# Fitting a nanobody to the helices of FliE

A glutamate sits in the middle of an otherwise largely greasy stretch of FliE, a flagellar hook-basal body protein from Proteinivoraceae. It offers hydrogen-bond acceptors on a helical surface where the nearby methionine, isoleucines and leucine mostly offer shape. This design run tested mutations in a nanobody aimed at that surface. All structures and binding effects here were computed, and none was measured in a laboratory.

Target sequence: MIERIGANLNLTQRQGTTTNNKGFGYYLQNALKEVNRLEKEADNLTKKLAAGENVDLHDVMIATEKANIALQLTVQVRNKAVEAYNEIMRMQV

Starting nanobody: QVQLQESGGGLVQAGGSLRLSCAASGSISSIYLLTWYRQAPGKQREWVATMFSDGSLFYASSVEGRFTLSRDNAKNTVYLQMNSLKPEDTAVYYCNLFQDFRSYWGQGTQVTVSS

Backbone model:
């Protein structure tokens, strides 16, 4: 996944005309950052629970599901981008 | 953006029932996590129940067997059926929706259980 991000950044930069680079590469990078953040949150809570700290099991469960949802969403974004790329390639003469 | 509206709260006698609704409007994902919390005056917010994206249901031990989650996908609404209500269930109930890397909160609905 990380290597595909690099290739997509080049394609997205051609489409980004705004000052904040809102193209596909930017969106994918943000999605991966959010997955990493949510995974770190779930891991931190799991470690605290394992260490006997005051962390409830439902907090770990919820944090883990948030990370799972974020990953599923990121895969769906990548799949839609591949579909869009294929449509553009078919339309070029 | 998503907006959440809780409803169905009210005053009920102990042993009674209420059904809370969390209606979502706006751009709703097919993949989401919905959680009910409650907060009594002067107390910390307490987890009540959670519906996972795959439909799995989880309940706090204090409500298990009495409260039931369900959903109506056509209406973008999740329900919390509350049976055998006790005075300690008195609180403002909030729903939280997680989708698209963000959490959204409703404004809450008051549930008051009189003895």
């Amino acid at each position: 996944m990380i290597e595909r991000i690099g290739a997509n950044l080049n394609l997205t930069q051609r489409q980004g005309t705004t000052t904040n680079n809102k193209g596909f590469g930017y969106y994918l990078q943000n999605a991966l950052k959010e997955v990493n953040r949510l995974e770190k949150e779930a891991d931190n809570l799991t470690k605290k629970l394992a260490a006997g700290e005051n962390v409830d099991l439902h907090d770990v469960m919820i944090a883990t599901e948030k990370a799972n949802i974020a990953l599923q969403l990121t895969v769906q974004v990548r799949n839609k981008a591949v579909e869009a790329y294929n449509e553009i390639m078919r339309m070029q003469v | 953006q998503v907006q959440l509206q809780e409803s169905g709260g009210g005053l009920v006698q102990a042993g009674g029932s209420l059904r809370l609704s969390c209606a979502a409007s706006g751009s709703i994902s097919s993949i989401y996590l919905l959680t009910w919390y409650r907060q009594a005056p002067g107390k910390q917010r307490e987890w009540v129940a959670t519906m996972f994206s795959d439909g799995s249901l989880f309940y706090a031990s204090s409500v298990e067997g009495r409260f039931t989650l369900s959903r109506d996908n056509a209406k973008n609404t999740v329900y919390l059926q509350m049976n055998s209500l006790k005075p300690e269930d008195t609180a403002v109930y909030y729903c939280n929706l997680f989708q698209d890397f963000r959490s959204y909160w409703g404004q809450g609905t008051q549930v008051t259980v009189s003895s």

Residues are numbered sequentially along each chain, without an antibody numbering scheme. The glutamate is target E65, and in the starting model it hydrogen-bonded to both the side chain and backbone of binder S53. Each trial mutated the parent sequence, meaning the best design up to that point.

## Trial 1: Y32W, F52L

Changing Y to W at position 32 and F to L at position 52 was predicted to weaken binding. In the parent, CDR1's Y32 grazed target I69, while CDR2's F52 lay against target M61 and E65. The variant could not be placed reliably, so its contacts offered no explanation.

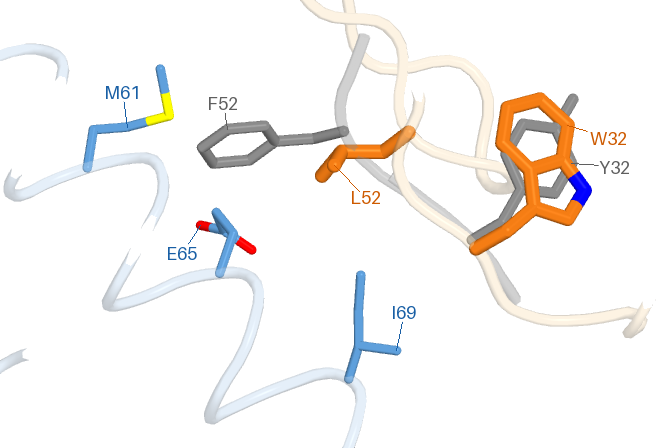
Y32W and F52L near target M61, E65 and I69, with old side chains gray, new ones orange and target residues blue. Each close-up shows one of several predicted models, with close polar atoms joined by dashes; the text counts only contacts that most of the models share.

## Trial 2: F98L, F101N

F to L at position 98, with F to N at position 101, was expected to reduce affinity sharply. These CDR3 rings had covered much of the site: F98 met target K66 and I69, and F101 met target A31, E34, A70 and L73. No dependable pose emerged, perhaps because too much nonpolar surface was removed.

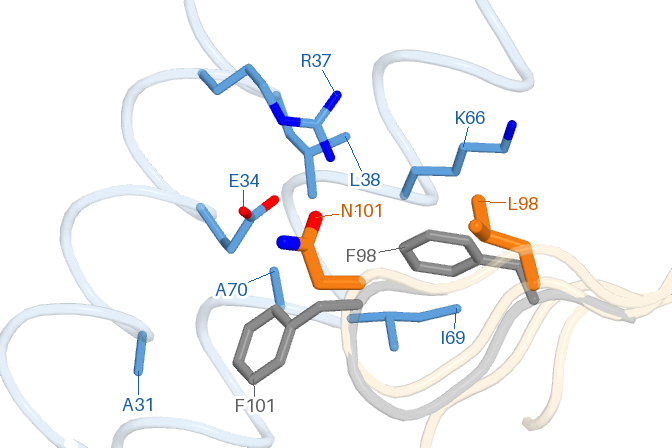
F98L and F101N laid onto the parent's pose, near target A31, E34, K66, I69 and A70.

## Trial 3: I31F, L33F

A large predicted weakening of binding followed I to F at position 31 and L to F at position 33. In CDR1, I31 had rested on target I69 and Q72, and L33 on target E65 and K66. Two rigid rings may have crowded the helix, though the variant's placement was uncertain.

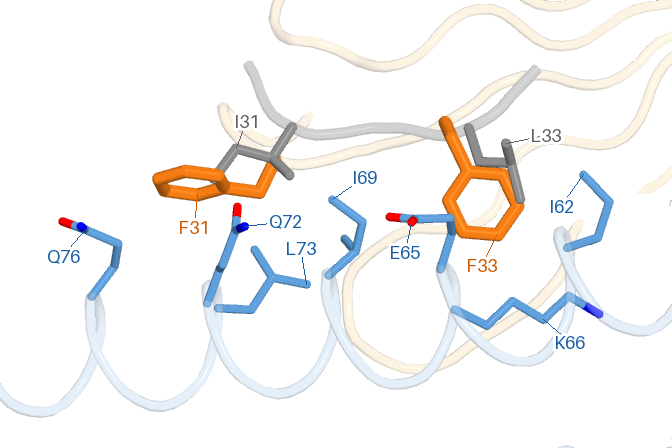
I31F and L33F beside target E65, K66, I69 and Q72.

## Trial 4: L33Y, F58W

Mutating L to Y at position 33 and F to W at position 58 was predicted to weaken binding greatly. Both enlarged existing contact residues, L33 by target E65 and K66 and CDR2's F58 by target M61. Again no trustworthy pose was found. Position 33 may lack room for a ring, but neither aromatic was tested alone.

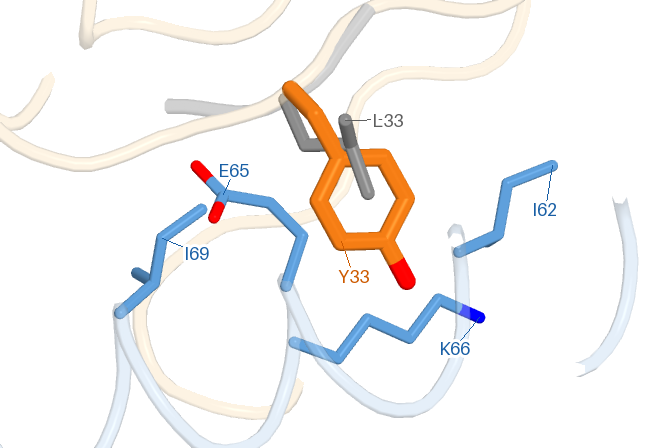
L33Y laid onto the parent's pose, near target I62, E65, K66 and I69.

## Trial 5: F52L, L57T, F101Y

Together, F to L at position 52, L to T at position 57 and F to Y at position 101 were expected to enhance affinity. Y101 kept the old ring's contacts and added hydrogen bonds to the side chain and backbone of target T74. L52 stayed on target E65 but left M61, which binder T50 picked up. Position 57 made no consistent contact either way.

The tyrosine hydroxyl was a plausible contributor, although no mutation was isolated. All three entered the parent sequence.

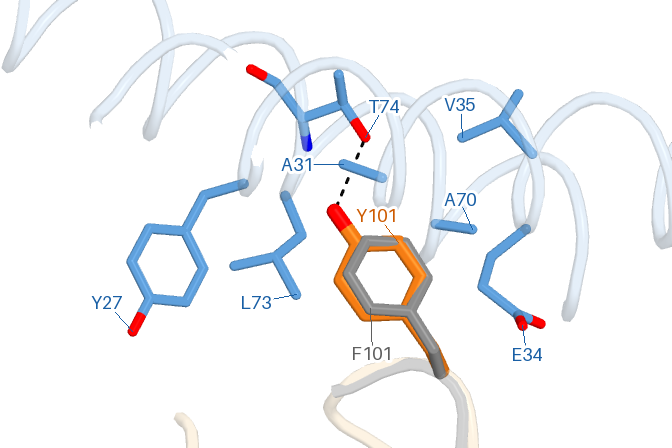
F101Y among target A31, E34, A70, L73 and T74.

## Trial 6: L52I, S53N, Y101L

L to I at position 52, S to N at position 53 and Y to L at position 101 were predicted to weaken binding substantially. I52 still met target E65, but N53 only brushed E65 and Q72, giving up serine's hydrogen bonds and its contact with I69. L101 kept the packing but had no hydroxyl for target T74. Losing both polar anchors probably mattered.

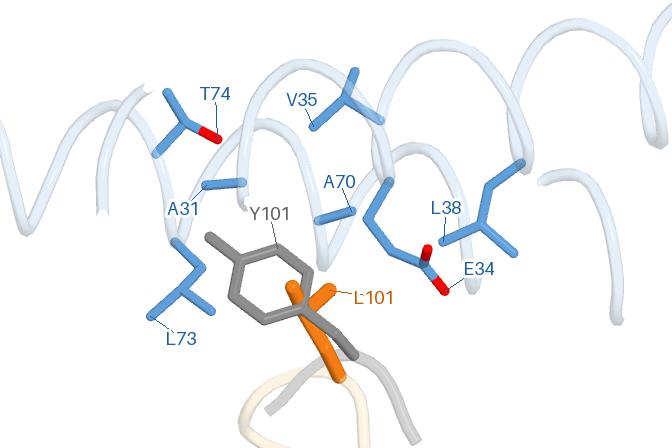
Y101L near target A31, E34, A70, L73 and T74.

## Trial 7: T35S, S53Y, D100V

Affinity was expected to fall with T to S at position 35, S to Y at position 53 and D to V at position 100. Y53 stayed on target I69 but traded the E65 hydrogen bonds for one to Q72. V100 settled onto target L73, while position 35 remained barely in reach of I62. Other contacts shifted in both directions, and the gains apparently did not make up for the losses.

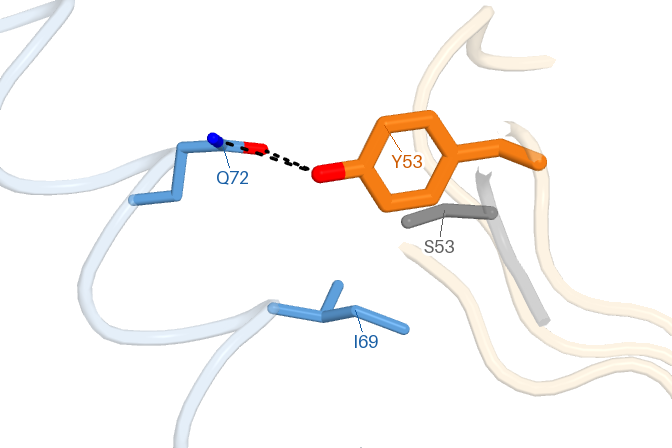
S53Y near target I69 and Q72, with the old binder laid onto the new pose.

## Trial 8: D100E

The single mutation D to E at position 100 was predicted to strengthen binding. This CDR3 aspartate had only skimmed target L73, whereas glutamate packed against it. The extra methylene probably supplied nonpolar reach while preserving the charge. E100 joined the parent sequence.

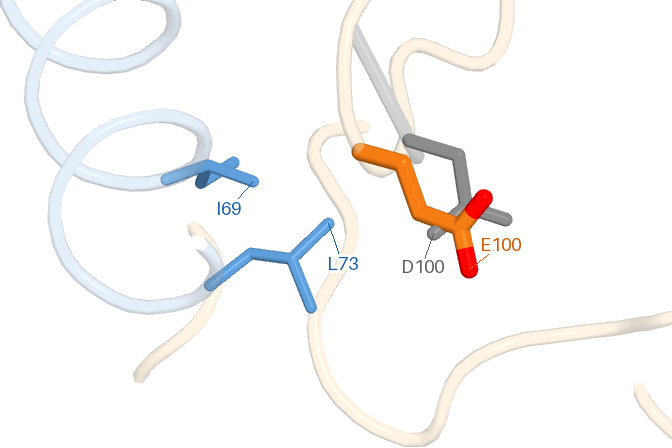
D100E beside target I69 and L73.

## Trial 9: Y32F, T35K, Y101N

Y to F at position 32, T to K at position 35 and Y to N at position 101 were expected to reduce affinity severely. The first two positions had hardly touched target I69 and I62, while Y101 had packed broadly and bonded to target T74. Losing that ring or introducing a charge near I62 could have hurt, but the pose was too uncertain to tell.

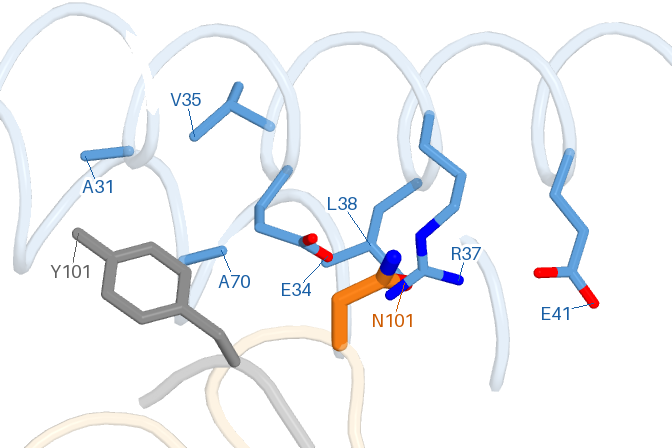
Y101N laid onto the parent's pose, near target A31, E34, R37 and A70.

## Trial 10: E100N

On its own, E to N at position 100 was predicted to weaken binding. N100 still lay on target L73, and binder Y101 even regained a hydrogen bond to the backbone of target T74, so the contacts did not explain the decline. With aspartate and asparagine both trailing glutamate, the longer side chain may have been what counted.

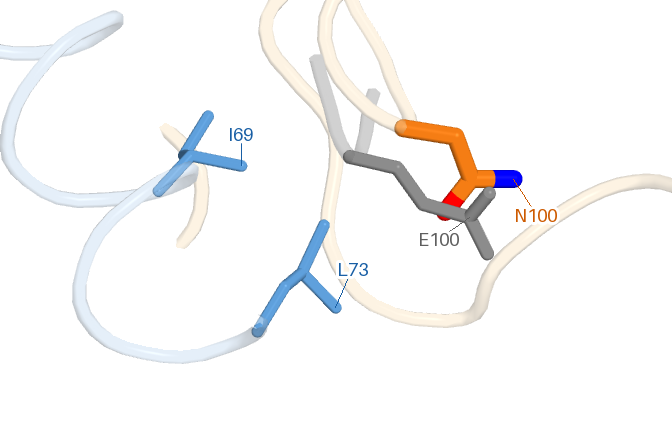
E100N beside target I69 and L73.

## Trial 11: Y32S, Y101F

Pairing Y to S at position 32 with Y to F at position 101 was expected to reduce affinity. Position 32 remained marginal at target I69. F101 preserved the ring's packing but lost the bond to target T74. Binder I31 gained target Q72, while binder F98 and E100 slipped off L38 and L73. The hydroxyl may have helped seat the whole loop, though position 32 could also have contributed.

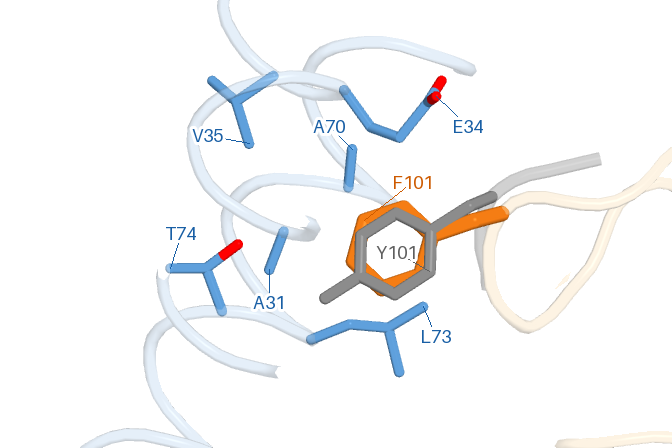
Y101F among target A31, E34, A70, L73 and T74.

## Trial 12: S53D, Y101F

Binding was predicted to weaken drastically with S to D at position 53 and Y to F at position 101. The model gave no reliable pose. Besides removing the hydroxyl that reached target T74, the pair put a carboxylate where serine had bonded to target E65. Like-charge repulsion could explain the larger drop than in trial 11.

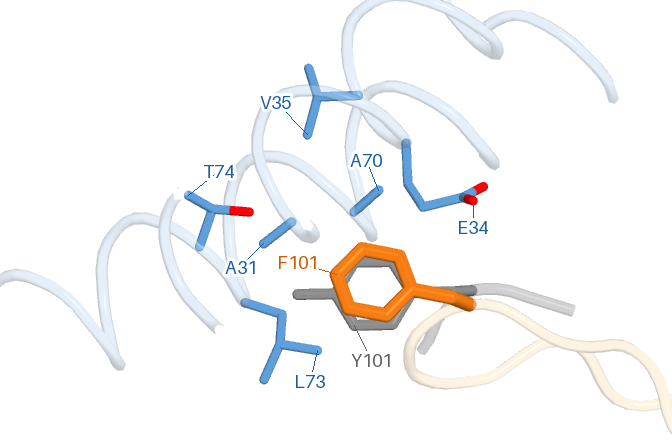
Y101F near target A31, E34, A70, L73 and T74.

## Trial 13: I31V, F58E

I to V at position 31 and F to E at position 58 were predicted to strengthen binding. The smaller V31 kept target I69, and E58 still packed on target M61, presumably through its methylenes. Meanwhile, the backbone of binder Y101 gained a hydrogen bond to target R37. The complex may have settled differently, but the local contacts did not reveal which mutation helped. Both passed into the parent sequence.

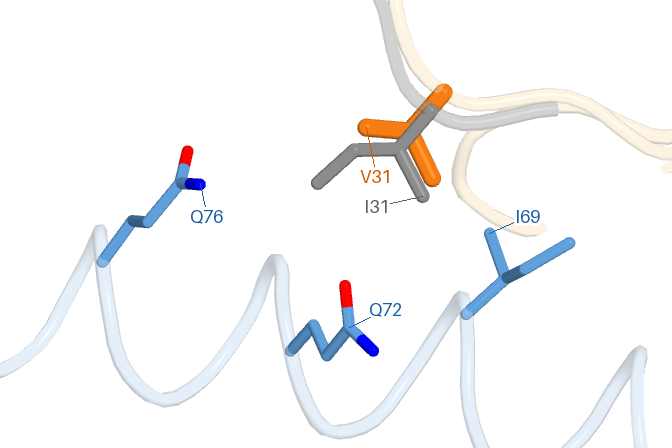
I31V near target I69, Q72 and Q76.

## Trial 14: L52Y, S53T, Y101K

A steep reduction in affinity was expected from L to Y at position 52, S to T at position 53 and Y to K at position 101. Y52 added target I62, and T53 retained the E65 hydrogen bonds. K101 kept its packing but lost the bonds to target R37 and T74. Binder V31, E58 and F98 also lost contacts, suggesting a poorer fit across the site.

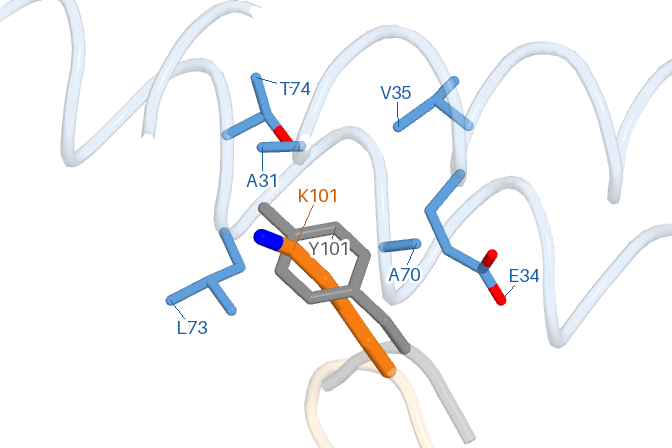
Y101K among target A31, E34, A70, L73 and T74.

## Trial 15: S53R, F98W

Changing S to R at position 53 and F to W at position 98 was predicted to weaken binding markedly. R53 replaced serine's hydrogen bonds with a salt bridge to target E65 and leaned on N68 and I69. W98 met the same target residues as before, L38, K66 and I69, while binder Y101 lost its bond to R37. The added bulk may have outweighed the charge pairing.

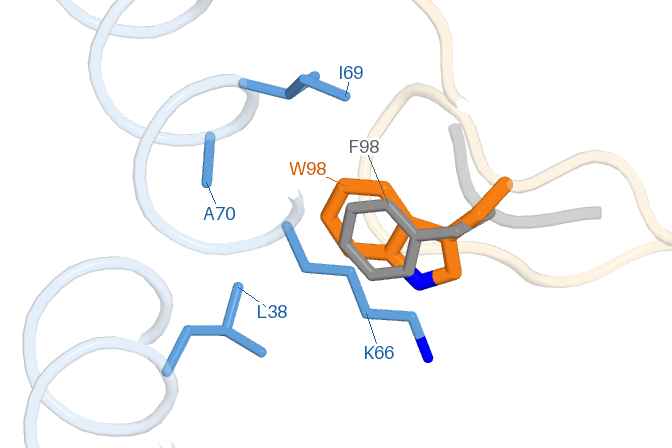
F98W near target L38, K66, I69 and A70.

## Trial 16: L52F, F98Y, S103T

L to F at position 52, F to Y at position 98 and S to T at position 103 were expected to leave affinity essentially unchanged. F52 matched leucine's contacts with target M61 and E65, Y98 kept K66 and I69 but lost L38, and CDR3's position 103 still only grazed K66. Binder Y101 exchanged its R37 bond for one to the T74 backbone. The parent sequence was retained.

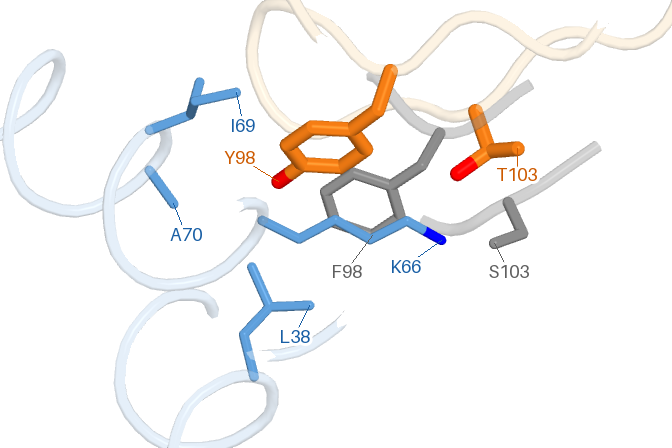
F98Y and S103T near target L38, K66, I69 and A70.

## Trial 17: Y101R

By itself, Y to R at position 101 was expected to reduce affinity greatly. R101 touched the same target patch of A31, E34, A70 and L73, but the hydrogen bonds to R37 and T74 vanished, and binder F98 lost target L38. A flexible, charged chain appeared to be a poor substitute for a flat ring with a hydroxyl.

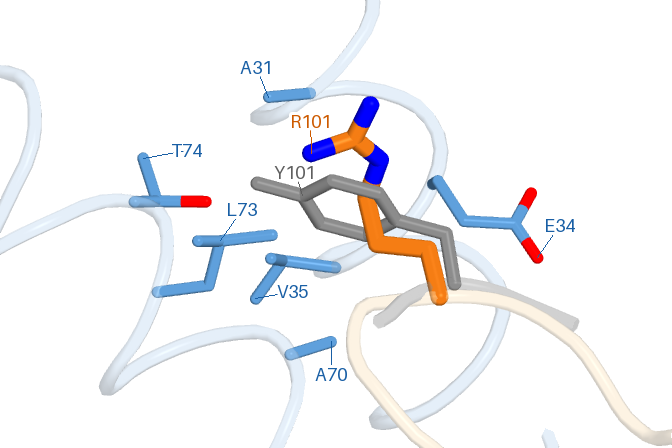
Y101R among target A31, E34, A70, L73 and T74.

## The final design

The best design came from trial 13 and carried I31V, F52L, L57T, F58E, D100E and F101Y. Its interface was modelled with confidence, and it was predicted to bind far more strongly than the starting nanobody.

Final nanobody: QVQLQESGGGLVQAGGSLRLSCAASGSISSVYLLTWYRQAPGKQREWVATMLSDGSTEYASSVEGRFTLSRDNAKNTVYLQMNSLKPEDTAVYYCNLFQEYRSYWGQGTQVTVSS

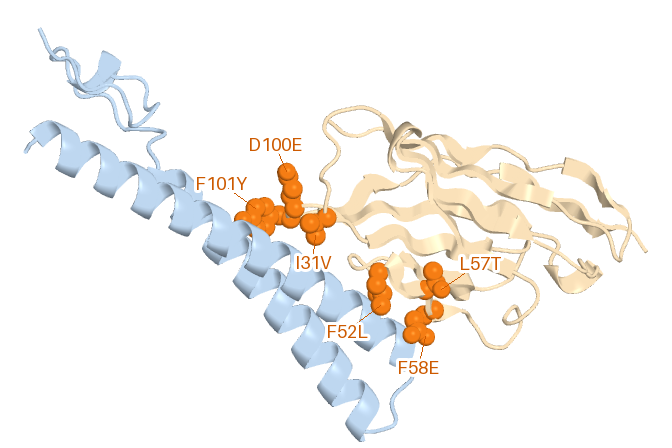
The whole final complex, with the target pale blue, the binder pale orange and side chains that differ from the start as orange spheres.

## What FliE wants from a binder

The predictions favored two polar anchors amid nonpolar packing. Binder position 101 was best served by tyrosine, covering target A31, E34, A70 and L73 while bonding to T74. Position 53 favored serine, a small hydrogen-bond donor for target E65.

Around them, the models favored a six-membered ring at binder position 98 against target K66 and I69, and glutamate at 100 to reach L73. Compact aliphatic residues suited binder positions 31 and 33. Binder T50, L52 and E58 covered target M61, with framework W47 on H58, and position 52 also tolerated phenylalanine in one combination.

The predictions argued against nonaromatic residues at binder position 101, acidic or bulky ones at 53, and rings at 33. Most of those warnings came from combined mutations, with arginine at 101 the only one tested alone.